Mutations in a Minibinder Directed at a MaoC-like Domain

The target is a MaoC-like domain-containing protein from Gammaproteobacteria. Its site combines strands with neighboring loops, presenting both hydrophobic and charged side chains to the first and third helices of a 94-residue minibinder. All structures and binding effects described here are computed, and none is measured.

Target sequence: MHYLEDLTDGLEFNLGSFIMSKEAILDFAEKYDPQAFHLDEEVAEEMFGGLIASGWHTSSLCHRLVVDNFLTQTACMASPGVDQLKFIKPAFVNDKLTGTLTVISTRQFESKPDRGIAKLQVELLNASREKVLSYIGGVIVSCKPANG

Starting binder sequence: GEEETVESLKERVDNAYEDMKFVFRAIMIKADASGGDGENADEIFKIKMQKAAADKAYEAYKNSPNPSEEELLKLIDILKSALDTFLDFFFNIQ

The predicted pose of the binder on its target:
Amino acid sequence: MHYLEDLTDGLEFNLGSFIMSKEAILDFAEKYDPQAFHLDEEVAEEMFGGLIASGWHTSSLCHRLVVDNFLTQTACMASPGVDQLKFIKPAFVNDKLTGTLTVISTRQFESKPDRGIAKLQVELLNASREKVLSYIGGVIVSCKPANG
Amino acid sequence: GEEETVESLKERVDNAYEDMKFVFRAIMIKADASGGDGENADEIFKIKMQKAAADKAYEAYKNSPNPSEEELLKLIDILKSALDTFLDFFFNIQ
Repeated sequence: MHYLEDLTDGLEFNLGSFIMSKEAILDFAEKYDPQAFHLDEEVAEEMFGGLIASGWHTSSLCHRLVVDNFLTQTACMASPGVDQLKFIKPAFVNDKLTGTLTVISTRQFESKPDRGIAKLQVELLNASREKVLSYIGGVIVSCKPANG
Repeated sequence: GEEETVESLKERVDNAYEDMKFVFRAIMIKADASGGDGENADEIFKIKMQKAAADKAYEAYKNSPNPSEEELLKLIDILKSALDTFLDFFFNIQ
């Protein structure tokens, strides 16, 4: 269990990876982002050099990595949103995307010192280690209980 | 105890203000999602009033060339009170 005190500035977490399957891309896009370059391989080939996932799809899978490999292992009390969500590069069919989470800073609340805020940089990287997606998340995290 | 420096107090003020703004934003998002109607309306109004008062006090501090230790401690109390109220409300609204 990670408490606020355990999240030191610059600490980096490997969130693991996922592979962007064609079937998943088409299924998500049909439901949530039915643009031609997410559904039609010929159009996508002309525009981007191949079929690409919706940025909202990649962000959802990124969040799943954050949940599985960080949030469930952290004394998280609340996660009210994200800032500066950027879709930087396309995610192509069969890309392996790797998530990283870096602690930017933490601070105990002045008025309630049993908790504070952790500011987190989250990124997805492709196999060439280029950024595909990034955002900054703030989470409210408990401090370690007095008895340990 | 040991006395804080003016620079340490300025850092506490700036940090408390940033934290208060973060929690206020979280309150407004959560209140909008729940419709904002009914029994929370009076408390949200009070939250907004307290935020505005804190903003005004912080602006006065930022415009002051040499704030005294007493002035900084007073501002910390204002921001700490607001932050405490906002955290209590945020964790208790539906």

Each mutant is compared with the parent, the best design up to that point. Mutated positions always belong to the binder.

The first mutant changes Asn15 to Ser in helix 1, where the asparagine hydrogen-bonds to the target's Arg107 and lies against it. It ranks worse. Serine, probably too short, hardly reaches Arg107, and the binder's Arg12 also loses its salt bridge to the target's Glu110.

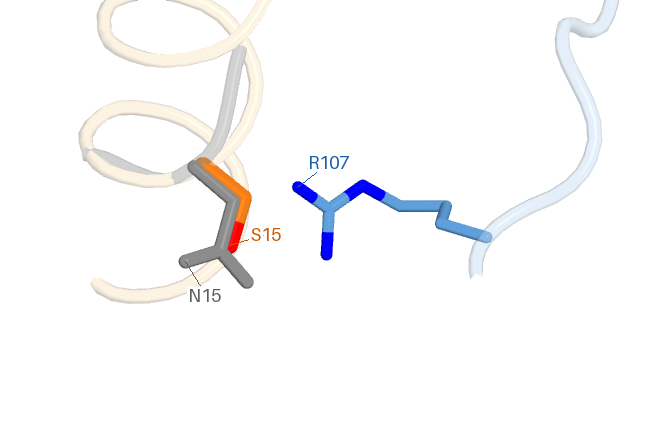
Asn15 to Ser near the target's Arg107, with the old binder laid onto the new pose, the old side chain gray, the new orange and the target blue. Dashes in these pictures mark polar contacts in a single prediction; only those that persist from model to model count as bonds in the text.

Ala26 to Val, in helix 1 against the target's Pro80, is paired with Asp42 to Lys, in helix 2 with no lasting target contact. Predicted binding is essentially unchanged. Valine keeps the proline contact and lysine finds no partner. Neither is retained.

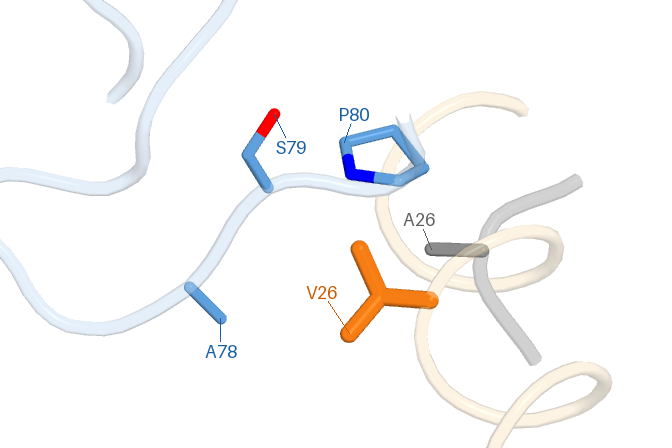
Ala26 to Val beside the target's Ala78, Ser79 and Pro80.

Lys48 to Arg alters another helix 2 residue that does not engage the target. The mutant ranks level with the parent, as seems reasonable when arginine keeps the charge and also stays clear of the interface.

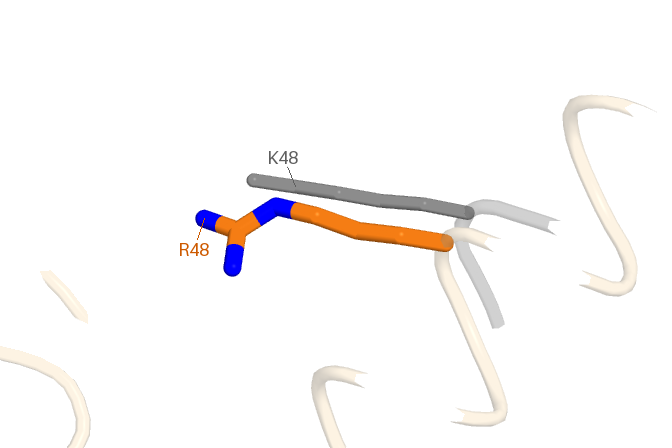
Lys48 to Arg, with no target residue close enough to draw.

Asp84 to Tyr replaces a helix 3 residue that touches the target's Ser111, makes a backbone hydrogen bond with it and forms a salt bridge with Lys112. The calculation strongly disfavors it and yields no reliable complex. A bulky, neutral ring forfeits the charge pairing and may crowd the loop.

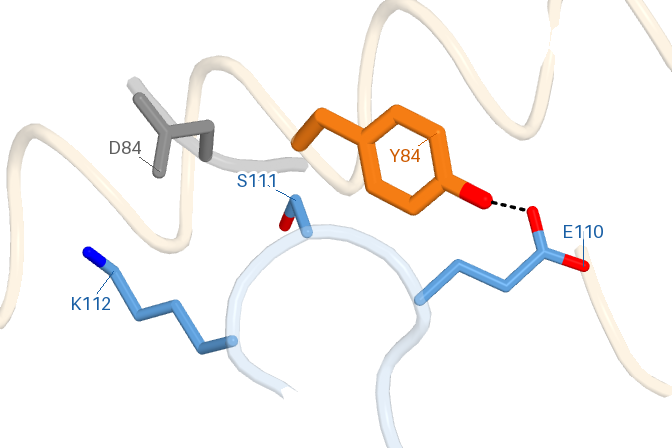
Asp84 to Tyr beside the target's Glu110, Ser111 and Lys112.

Arg12 to His and Leu83 to His come together. The arginine, in helix 1, pairs with the target's Glu110, while the leucine, in helix 3, rests on Phe109 and Ser111. Predicted binding is much weaker, and the binder's placement becomes uncertain. A lost salt bridge or an ill-fitting ring at position 83 could each be responsible.

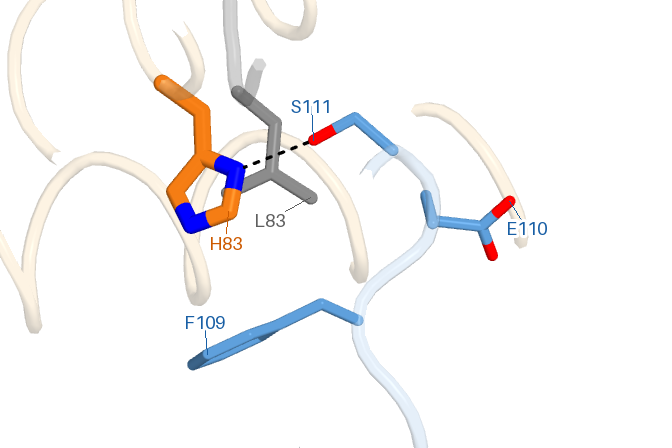
Leu83 to His beside the target's Phe109, Glu110 and Ser111.

Ala26 to Val, at the target's Pro80, now accompanies Leu83 to Glu, at its Phe109 and Ser111. Predicted binding is improved, and this mutant becomes the parent. Valine touches the target's Ala78 as well as Pro80. Glutamate preserves the leucine's contacts while hydrogen-bonding to Ser111 and to the backbone of Glu110 and Ser111. Satisfying these loop groups plausibly helps, although neither mutation is tested alone.

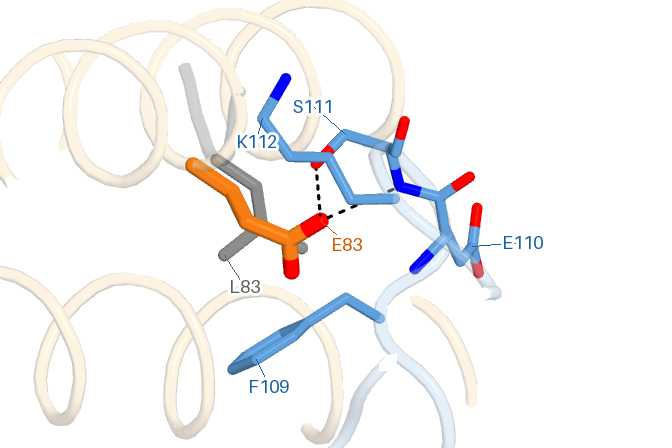
Leu83 to Glu beside the target's Phe109, Glu110, Ser111 and Lys112.

Val23 to Thr changes a helix 1 side chain that lies against the target's Phe109. The mutant ranks far worse, and the model cannot place it with confidence. Since threonine is nearly the size of valine, the likely cost is a hydroxyl in a nonpolar contact.

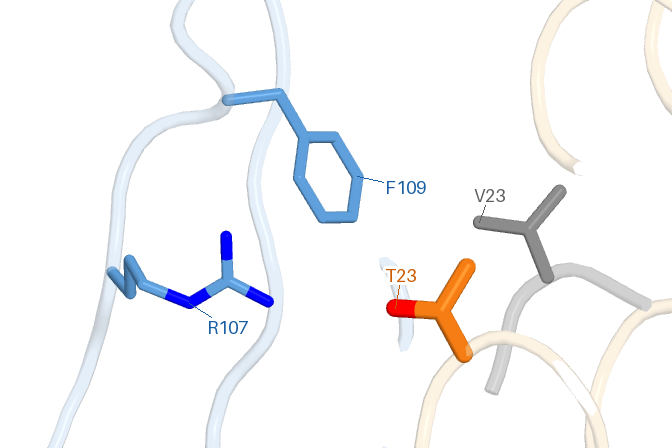
Val23 to Thr beside the target's Arg107 and Phe109.

Lys80 to Val, in helix 3 along the target's Glu110 and Ser111, is combined with Glu83 to Leu, which replaces the glutamate bonded to that loop. The ranking hardly moves, and the parent stands. Valine keeps the lysine's contacts, but leucine touches only Phe109. The loop hydrogen bonds may be dispensable, or valine may compensate.

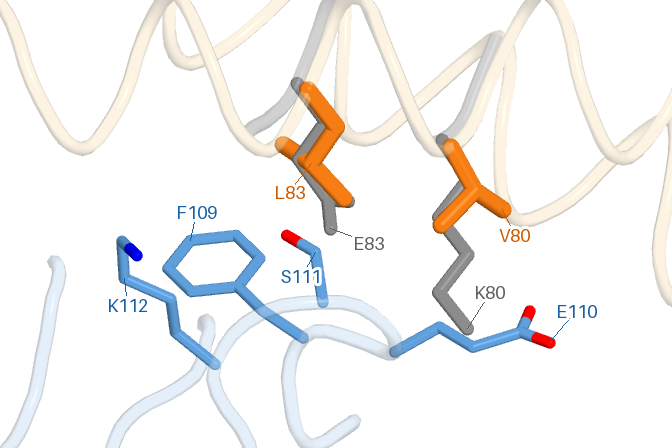
Glu83 to Leu and Lys80 to Val beside the target's Phe109 through Lys112.

Val23 to Phe, facing the target's Phe109, is made with Asp88 to Pro, at a helix 3 salt bridge to its Lys112. By the model, this mutant is far less likely to bind, and no dependable arrangement emerges. The ring may be too large, or proline may distort the helix while removing a charge.

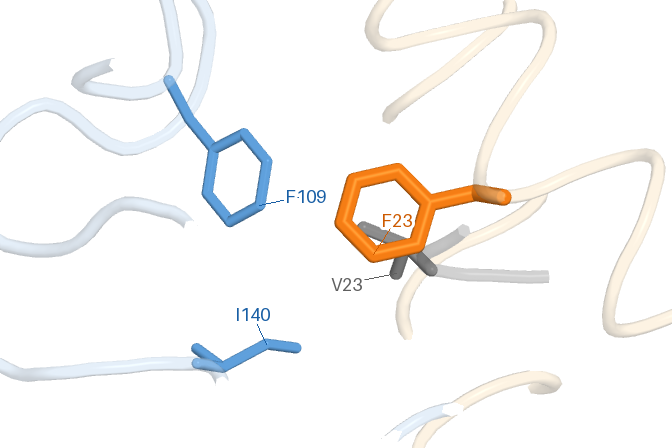
Val23 to Phe beside the target's Phe109 and Ile140.

Arg25 to Lys, in helix 1 against the target's Pro80, joins Glu83 to Gln, at the hydrogen bonds to its Glu110 and Ser111. The calculation shows no clear preference, and neither is kept. Both replacements reproduce the old contacts, suggesting that position 83 can bond to the loop without a charge.

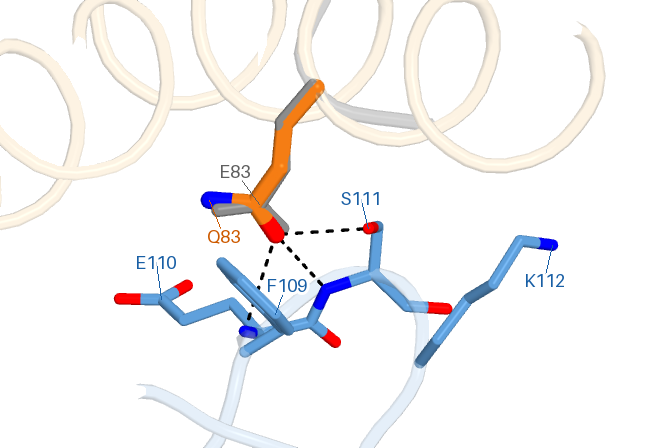
Glu83 to Gln beside the target's Phe109 through Lys112.

Phe22 to His alters a helix 1 residue nestled among the target's Pro80, Ile117, Gly138, Val139 and Ile140. Predicted binding is greatly reduced, with no trustworthy model of the complex. The smaller, polar ring is probably a poor match for this hydrophobic patch.

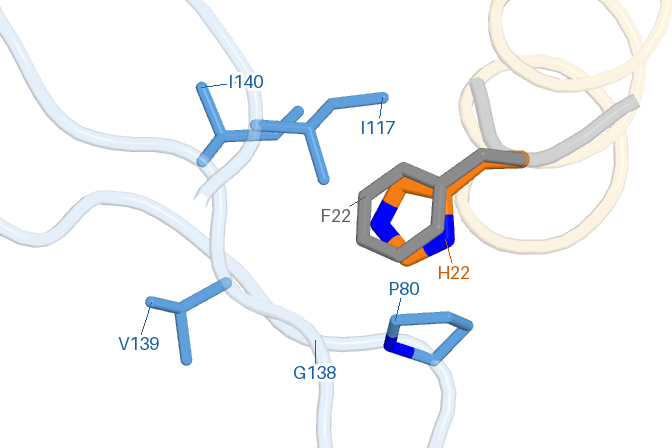
Phe22 to His, laid onto the earlier design's pose, among the target's Pro80, Ile117, Gly138, Val139 and Ile140.

Glu83 to Leu, again at the target's Phe109 to Ser111, is paired with Phe91 to Glu, near the end of helix 3 where the ring touches its Met77 and Arg115. The mutant ranks about the same and is not adopted. Leucine loses the loop hydrogen bonds, while Glu91 gains a salt bridge to the target's Arg115. The effects may cancel, or both may be small.

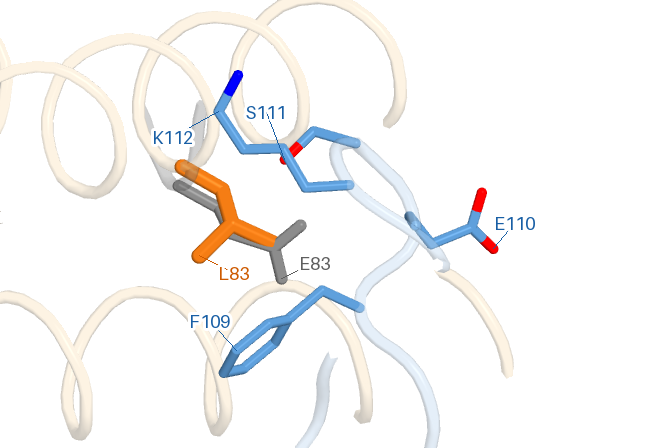
Glu83 to Leu beside the target's Phe109 through Lys112.

Lys80 to Arg modifies the side chain running along the target's Glu110 and Ser111. Predicted binding is weaker. Arginine keeps those contacts and adds a hydrogen bond to the Glu110 backbone, while the binder's Val26 loses touch with the target's Ala78. These changes do not clearly explain the result.

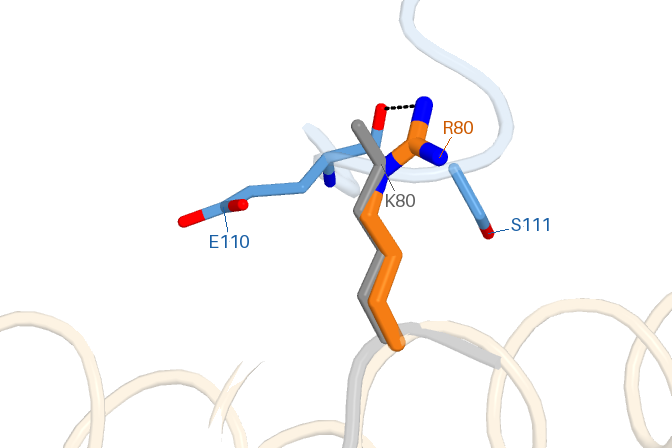
Lys80 to Arg beside the target's Glu110 and Ser111.

Val23 to Tyr, at the target's Phe109, is combined with Lys80 to His, at its Glu110 and Ser111. The pair is heavily disfavored by the calculation, leaving the binding geometry unresolved. Histidine may contribute, but the results with threonine, phenylalanine and tyrosine all fit a need for something small and nonpolar at position 23.

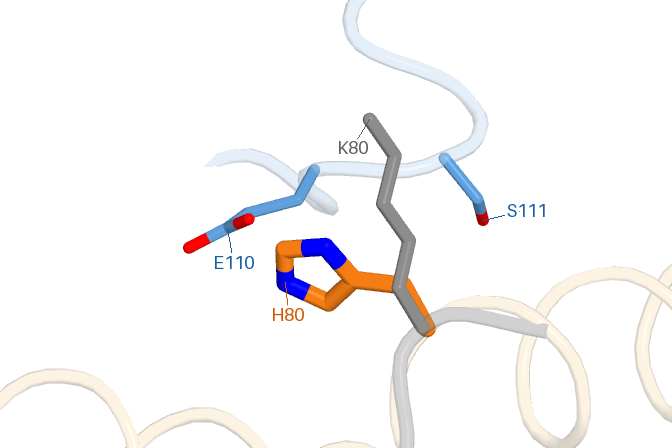
Lys80 to His, laid onto the earlier design's pose, beside the target's Glu110 and Ser111.

Phe91 to Asp replaces the ring lying against the target's Met77 and Arg115. Predicted binding is much stronger, and this mutant becomes the parent. Aspartate forms a salt bridge with Arg115, and the binder's Phe90 now contacts the target's Met77, so charge pairing apparently comes without abandoning the methionine. Glutamate made the same contacts for no net gain, perhaps because it is longer or because it came with Leu83.

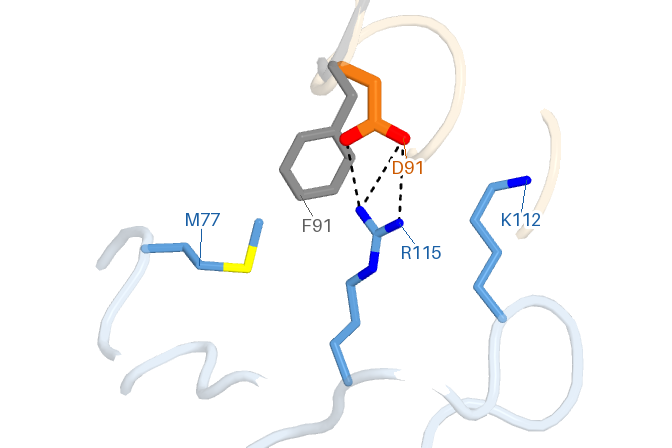
Phe91 to Asp beside the target's Met77, Lys112 and Arg115.

Asp32 to Ala in helix 1 and Ser81 to Ala in helix 3 affect residues with no persistent target contact. Predicted binding stays much as it was, and the parent remains. Neither alanine engages the target, which probably accounts for the indifference.

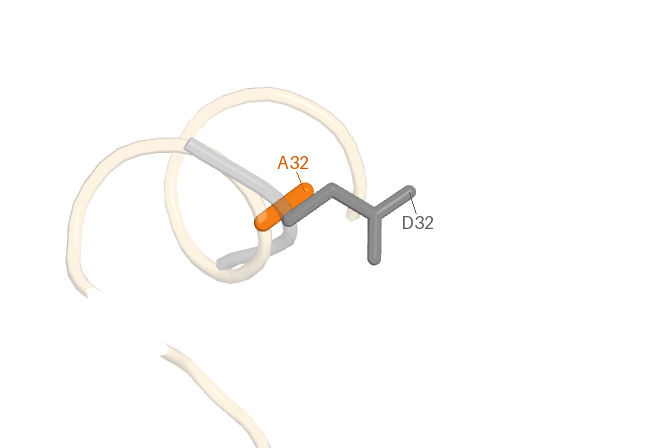
Asp32 to Ala, with no target residue close enough to draw.

Glu43 to Asp, in helix 2 outside the interface, accompanies Asp88 to Thr, at the salt bridge to the target's Lys112. The mutant ranks alongside the parent and does not replace it. Asp43 makes no steady contact, while threonine hydrogen-bonds to Lys112. That may suffice because the binder's Asp84 offers the lysine another acidic partner.

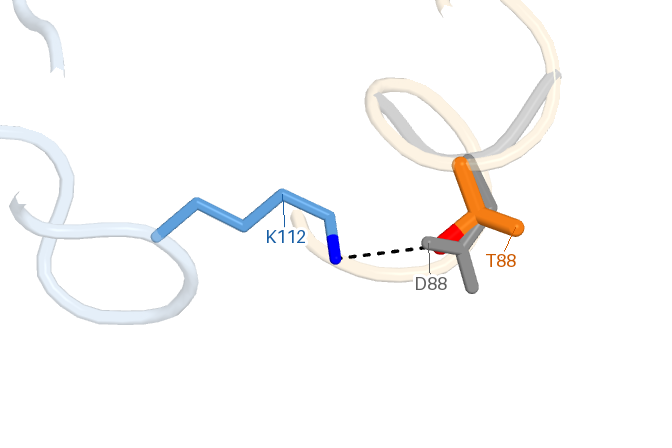
Asp88 to Thr beside the target's Lys112.

The best design carries Ala26 to Val, Leu83 to Glu and Phe91 to Asp. It ranks far better than the starting binder, and its interface is predicted with confidence.

Final binder sequence: GEEETVESLKERVDNAYEDMKFVFRVIMIKADASGGDGENADEIFKIKMQKAAADKAYEAYKNSPNPSEEELLKLIDILKSAEDTFLDFFDNIQ

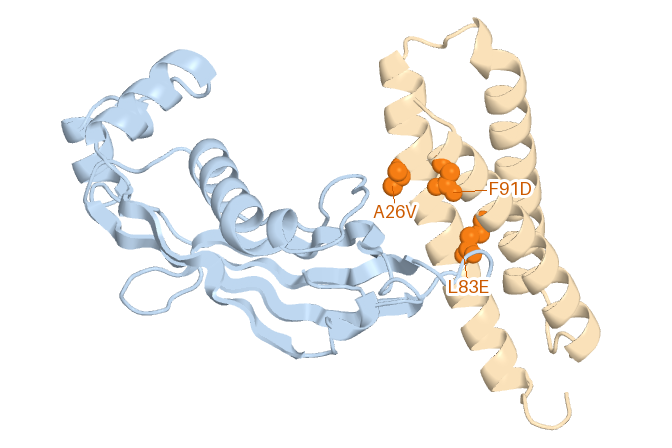
The final complex, with the target pale blue, the binder pale orange and the side chains that differ from the start as orange spheres.

The predictions favor a hydrophobic center on the binder's first helix, with Phe22 on the target's Pro80 and Ile117 patch and a small, nonpolar Val23 against its Phe109. Around this, they favor binder side chains that complement the target's charges: Asn15 reaching Arg107, Asp84 meeting Lys112 and, above all, Asp91 pairing with Arg115. Binder position 83 suits glutamate or glutamine, which bond to the loop at the target's Ser111, although leucine is tolerated in some combinations. Position 88 appears to accept a neutral hydrogen-bonding residue.

The calculations argue against polar replacements at binder positions 22 and 23, serine at 15, tyrosine at 84 and arginine at 80. Large rings at 23, proline at 88 and histidine at 12, 80 or 83 are also suspect, though each appears only alongside another mutation. The changes tried outside the interface make little predicted difference.